The target is a PadR N-terminal domain-containing protein, from a family of transcription regulators. Its binding site is mostly helical, with hydrophobic patches, a cluster of arginines, a short loop and the start of the chain.

Target sequence: MLDTVVLRVLCDGDNYGFGIMQHLMSRLGDDGAVLKGSTVYPLLHRLEDRGYVESYWRSGKRGTDRKYYRITKAGRACLTQRKKDWRQVARIVRRLVLSH

The starting design, a 91-residue minibinder: SLSFKEKEIRAIKAIIAQLKKILANPKAPPAARRVAQNLLDDYQEILKDVESGKYDKGDAGDTEAEKQDKIDFLKEMLIFYKIIELAINAQ

All structures and effects described here come from computation, not from experiment. Each round mutates the template, meaning the best design so far, and is judged against it.

Round 1 makes F73Y in binder helix 3, and the modelled interaction gets weaker. Phe73 rests against the target's Leu2 and Val34, whereas the variant cannot be placed reliably. A hydroxyl probably suits this nonpolar patch poorly.

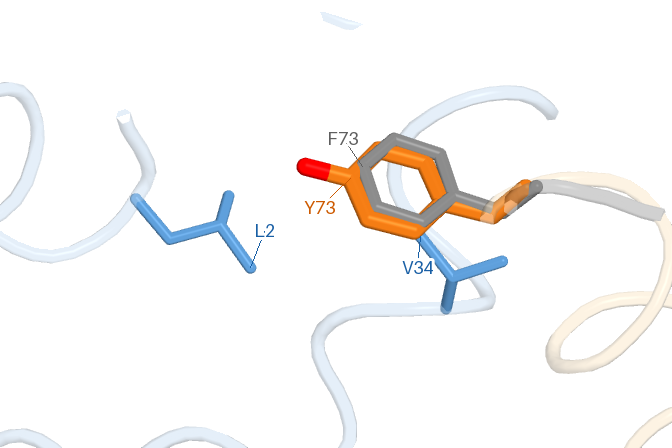
F73Y beside target Leu2 and Val34, with the old side chain gray, the new one orange and target residues blue. In every panel, a dashed line is a polar contact in that particular model; the text follows the consensus of the predictions, so the two can differ.

In round 2, D42K in helix 2 is predicted to impair binding severely. Asp42 forms a salt bridge with target Arg50, although it also lies near target Asp3. The lysine's contacts are uncertain, but repulsion from the target's Arg46 and Arg50 is a plausible cause.

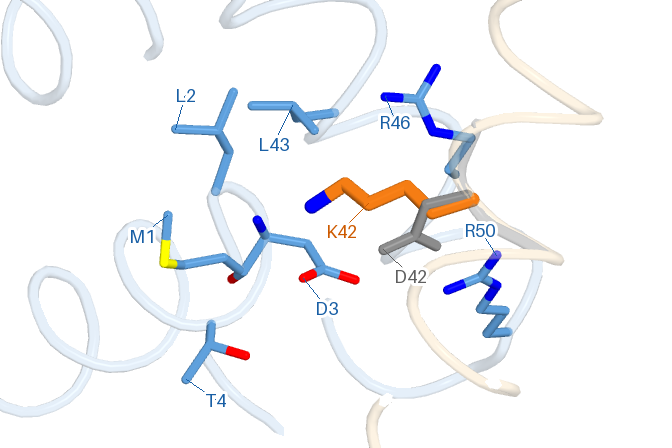
D42K overlaid on the template's pose, near target Asp3, Arg46 and Arg50.

Round 3 combines Y55L and I84R, and the modelled interface deteriorates sharply. The binder's loop residue Tyr55 touches target Pro42 and hydrogen-bonds to target His45, while Ile84 in helix 3 meets target Val89. No dependable arrangement emerges for the variant. Losing the tyrosine, putting a charge on a hydrophobic surface, or both could be responsible.

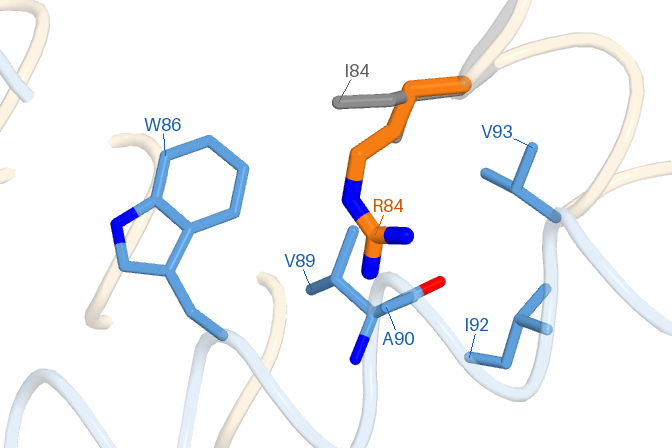
I84R overlaid on the template's pose, near target Trp86, Val89 and Val93.

With A32F and D69L, the round 4 variant is expected to be a weaker binder. Ala32 in helix 2 only grazes target Val89, as Asp69 in helix 3 does target Ala33 and Val34. The new side chains cannot be located with confidence, and such marginal contacts do not explain the loss.

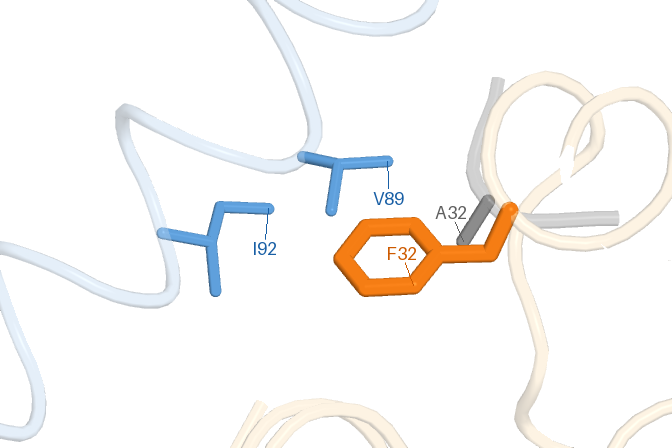
A32F beside target Val89 and Ile92.

L39F, in round 5, is predicted to destabilize the complex. Leu39 in helix 2 lies against the target's Met1 and Trp86. A rigid ring may be too bulky here, though the variant's geometry is in doubt.

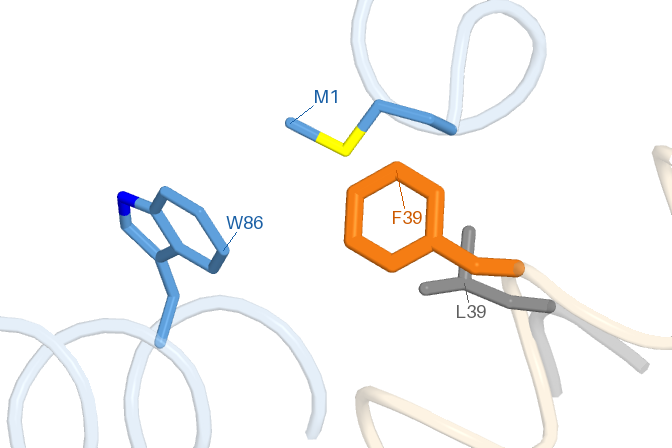
L39F beside target Met1 and Trp86.

Round 6 introduces E45R and E66R, and the modelled interaction weakens. Glu45 in helix 2 pairs with target Arg50 and touches target Arg46, while Glu66 in helix 3 pairs with target Lys36. The variant has no trustworthy structure, but either reversal could set positive charges against each other.

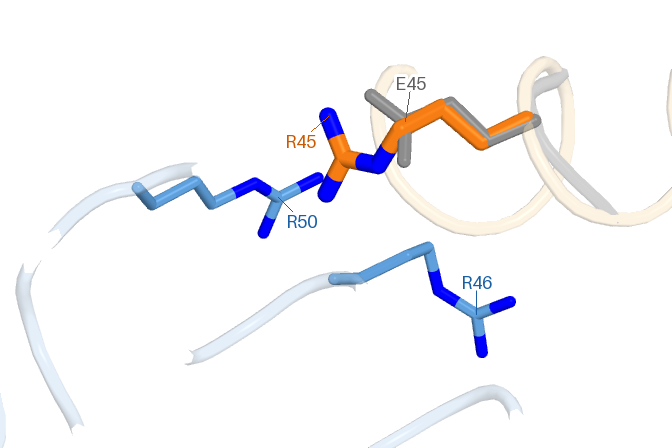
E45R overlaid on the template's pose, near target Arg46 and Arg50.

In round 7, A31L and D62S are predicted to destabilize the complex greatly. Ala31 in helix 2 sits against target Asp85 and Gln88, and the binder's loop residue Asp62 hydrogen-bonds to target Ser38. Without a reliable model of the new contacts, the loss cannot be assigned to either mutation.

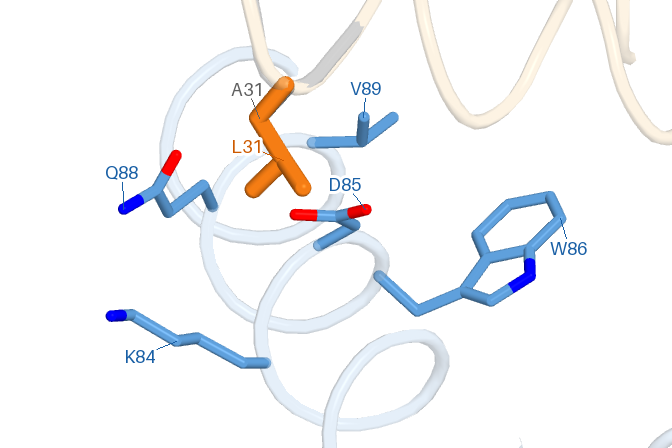
A31L overlaid on the template's pose, near target Asp85, Gln88 and Val89.

Round 8 pairs K70W with I84L, both in helix 3, and the modelled interface deteriorates. Lys70 hydrogen-bonds to target Ser38, and Ile84 contacts target Val89. How the variant docks is unclear. A large ring against the target's polar loop is the more drastic change, but this round does not separate the two.

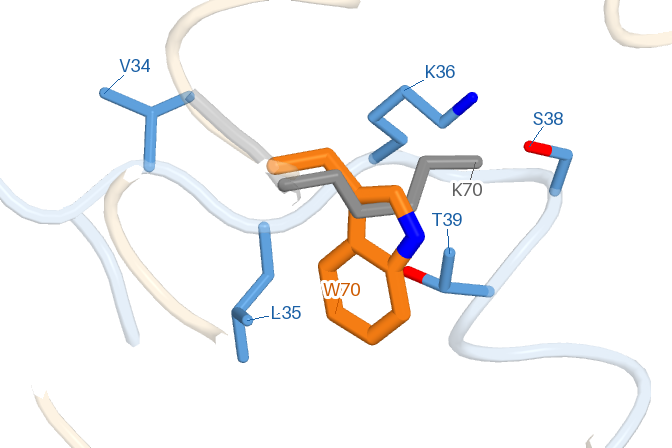
K70W beside target Val34, Lys36, Ser38 and Thr39.

In round 9, L39D is predicted to improve binding. Asp39 gives up the leucine's contact with target Trp86, but stays against target Met1 and hydrogen-bonds to its backbone. Since phenylalanine fares poorly here, a small hydrogen-bond acceptor seems a better match for the start of the target chain. Next door, binder Asn38 gains hydrogen bonds to the target's Asp3, Arg46 and Arg82. These gains apparently outweigh the lost salt bridges from binder Asp42 to target Arg50 and from binder Asp49 to target Arg46. This variant replaces the starting design as the template.

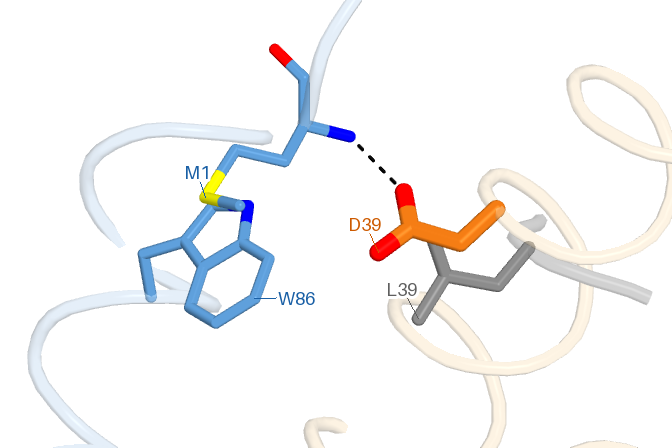
L39D beside target Met1 and Trp86.

Round 10 makes D69A, and the modelled interaction gets stronger. Asp69 hardly reaches target Val34, whereas Ala69 settles against target Asp30. Removing a negative charge near the target's Asp30 and Asp31 may relieve repulsion. The mutation is kept.

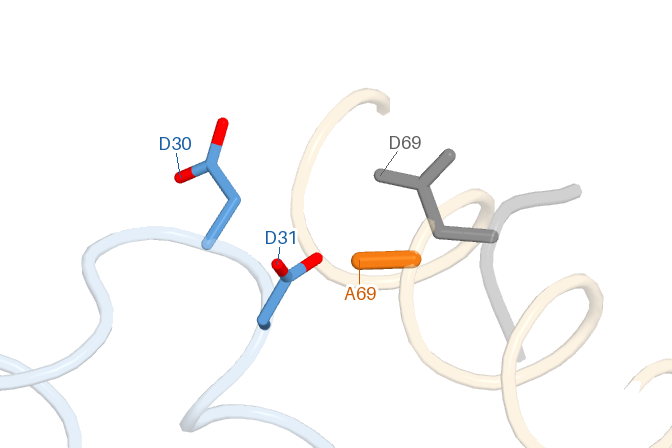
D69A beside target Asp30 and Asp31.

A31N, in round 11, leaves predicted binding essentially unchanged. Asn31 keeps the alanine's contacts with target Asp85 and Gln88 and adds a hydrogen bond to the former. Binder Asn38 and Phe80 also gain contacts, but binder Val35 loses touch with target Val89, so the changes may cancel. The template retains Ala31.

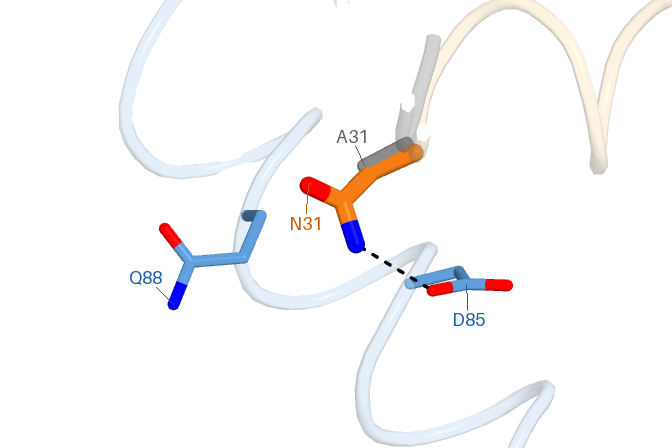
A31N beside target Asp85 and Gln88.

Carrying A32R and D41H, the round 12 variant is expected to be a much weaker binder. Ala32 lies at the fringe of target Val89, and Asp41 in helix 2 forms a salt bridge with target Arg46. The variant's placement is unreliable. A long, charged side chain beside a hydrophobic patch and the loss of the acid are both possible causes.

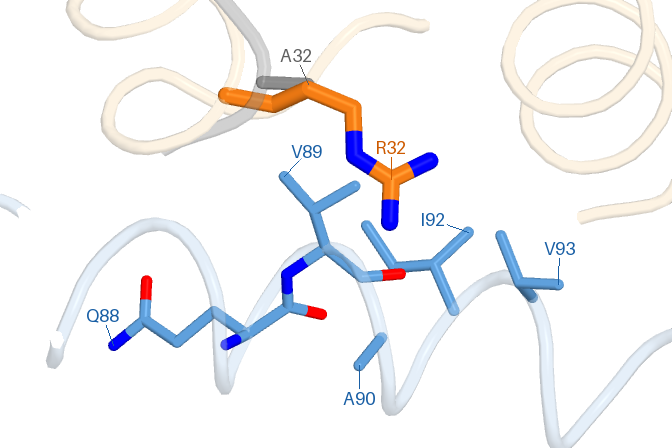
A32R overlaid on the template's pose, near target Val89, Ile92 and Val93.

Round 13 brings E45V and I84L, and the modelled interface improves. Val45 keeps the glutamate's contact with target Pro42, offering the ring a nonpolar partner. Leu84 holds on to target Val89 and also reaches target Val93. Nearby, binder Phe80 picks up target Val89, while binder Ile46 and Tyr55 lose target Pro42. Better hydrophobic matching at either site could explain the gain, and both mutations enter the template. That Leu84 is accommodated here casts more suspicion on K70W in round 8.

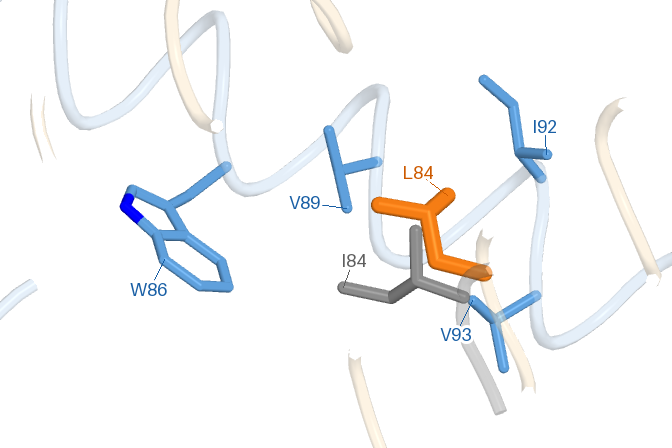
I84L beside target Trp86, Val89, Ile92 and Val93.

In round 14, D49A and D62M are predicted to stabilize the complex. Ala49 in helix 2 touches target Pro42 as the aspartate does, but without a charge. In the binder's loop, Met62 trades a salt bridge with target Lys36 for packing against that lysine. The binder's Val50, Tyr55 and Lys70 gain contacts with the target's Ser38, Pro42 and Val34, respectively. This suggests a closer fit around the target's loop, though neither mutation can take sole credit. Both are carried forward.

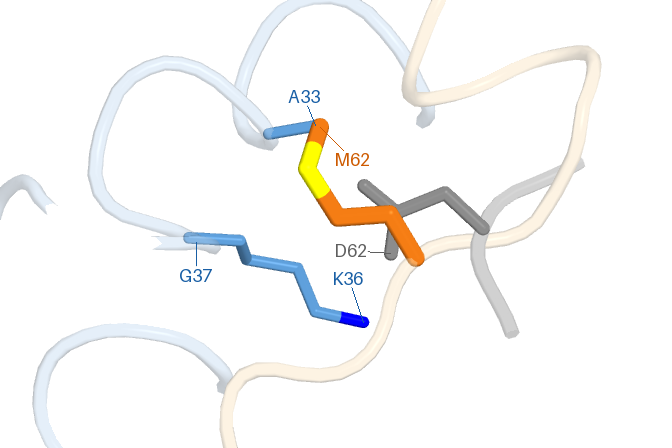
D62M beside target Ala33, Lys36 and Gly37.

Round 15 tests R34S and D41Q in helix 2, and the modelled interaction holds steady. The salt bridges from Arg34 to target Asp85 and from Asp41 to target Arg46 become hydrogen bonds to the same partners. Neutral polar contacts appear able to stand in for these charge pairs. Neither mutation is adopted.

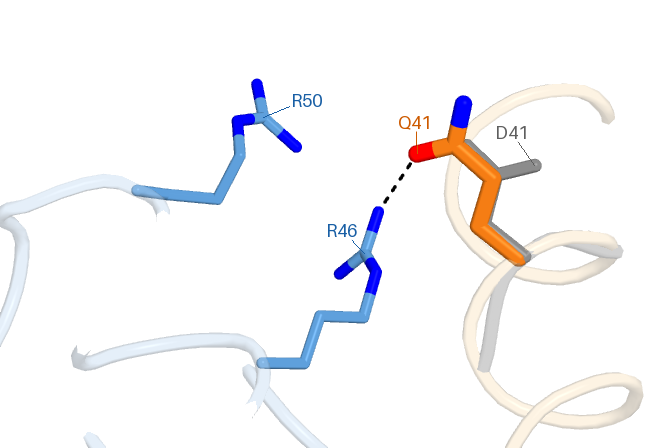
D41Q beside target Arg46 and Arg50.

With A31V, the round 16 variant is expected to bind about as well as the template. Valine touches target Asp85 and Gln88 just as alanine does, while some packing elsewhere is lost, including binder Pro29 against target Ile92. The extra bulk finds no new partner, and Ala31 stays.

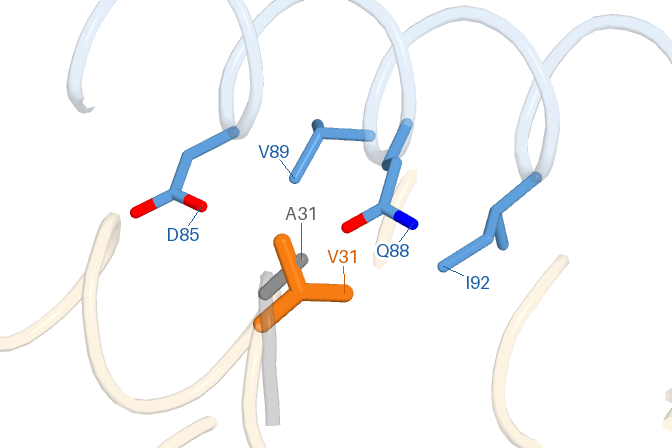
A31V beside target Asp85, Gln88, Val89 and Ile92.

P29L, in round 17, has no clear effect on the modelled interface. Pro29, in a binder loop, leans on target Ile92, whereas leucine makes no lasting contact. That interaction therefore seems to contribute little, and the template is unchanged.

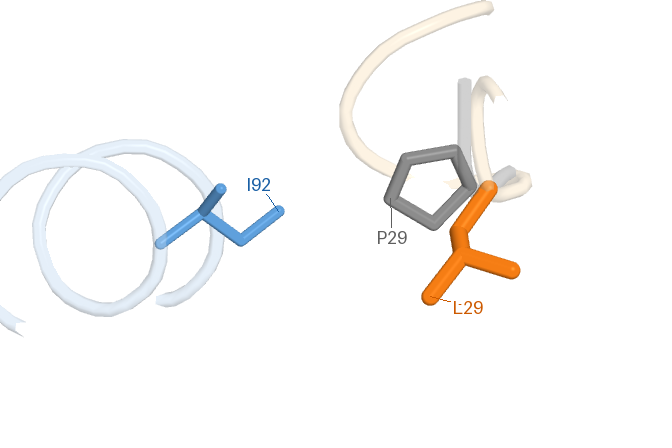
P29L beside target Ile92.

Round 18 makes A60L, and the predicted stability of the complex stays about the same. The binder's loop residue Ala60 lies against target Gly37, their backbones joined by a hydrogen bond. Leu60 has no persistent partner on the target. The contacts do not explain why this costs so little, and the mutation is not kept.

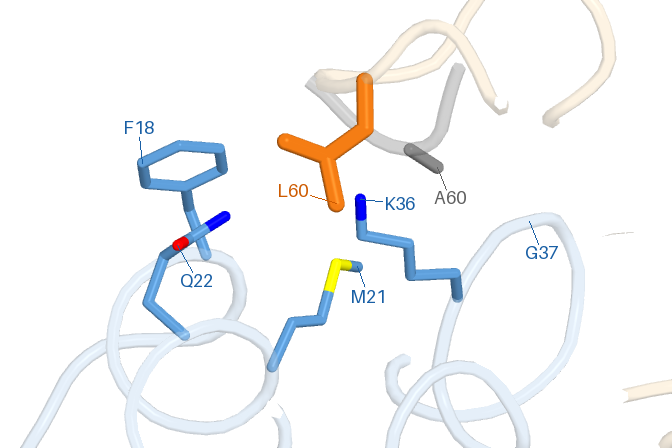
A60L beside target Phe18, Met21, Lys36 and Gly37.

The best design is the round 14 template, which carries L39D, E45V, D49A, D62M, D69A and I84L. Its interface is modelled with confidence, and it is expected to be a far stronger binder than the starting design.

Final sequence: SLSFKEKEIRAIKAIIAQLKKILANPKAPPAARRVAQNDLDDYQVILKAVESGKYDKGDAGMTEAEKQAKIDFLKEMLIFYKILELAINAQ

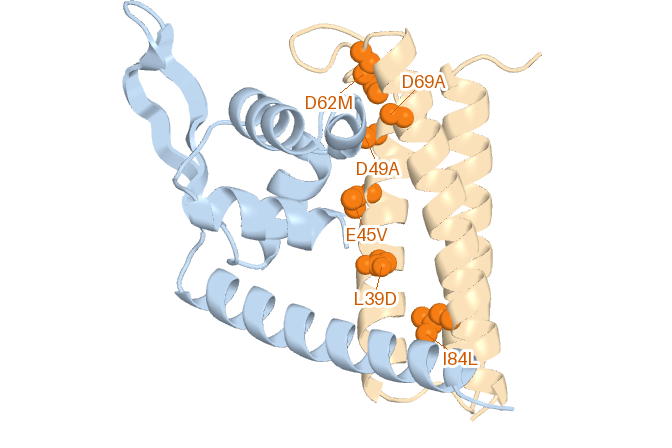
The final complex, with the target pale blue, the binder pale orange and side chains that differ from the start as orange spheres.

Against this target, the predictions favor a polar center flanked by hydrophobic packing. In the center, binder Asp39 bonds to the backbone of target Met1, while binder Asn38, Asp41 and Asp42 engage target Arg46. On one flank, the binder's Val35, Phe80, Leu84 and Ala87 cover the target helix from Trp86 to Leu96. On the other, small nonpolar residues at binder positions 45 and 49 join Tyr55 around target Pro42. Binder Phe73 covers target Leu2 and Val34, binder Met62, Glu66 and Lys70 hold target Lys36, and alanine suits binder position 69, opposite target Asp30.

The models leave some latitude at binder positions 29, 31 and 60, and accept serine at 34 together with glutamine at 41. They disfavor a positive charge at 42, an aromatic ring at 39 and a hydroxyl on the ring at 73. On the less certain evidence of paired mutations, they also argue against arginine at 32, 45, 66 or 84, tryptophan at 70, giving up Tyr55, and combining Leu31 with Ser62.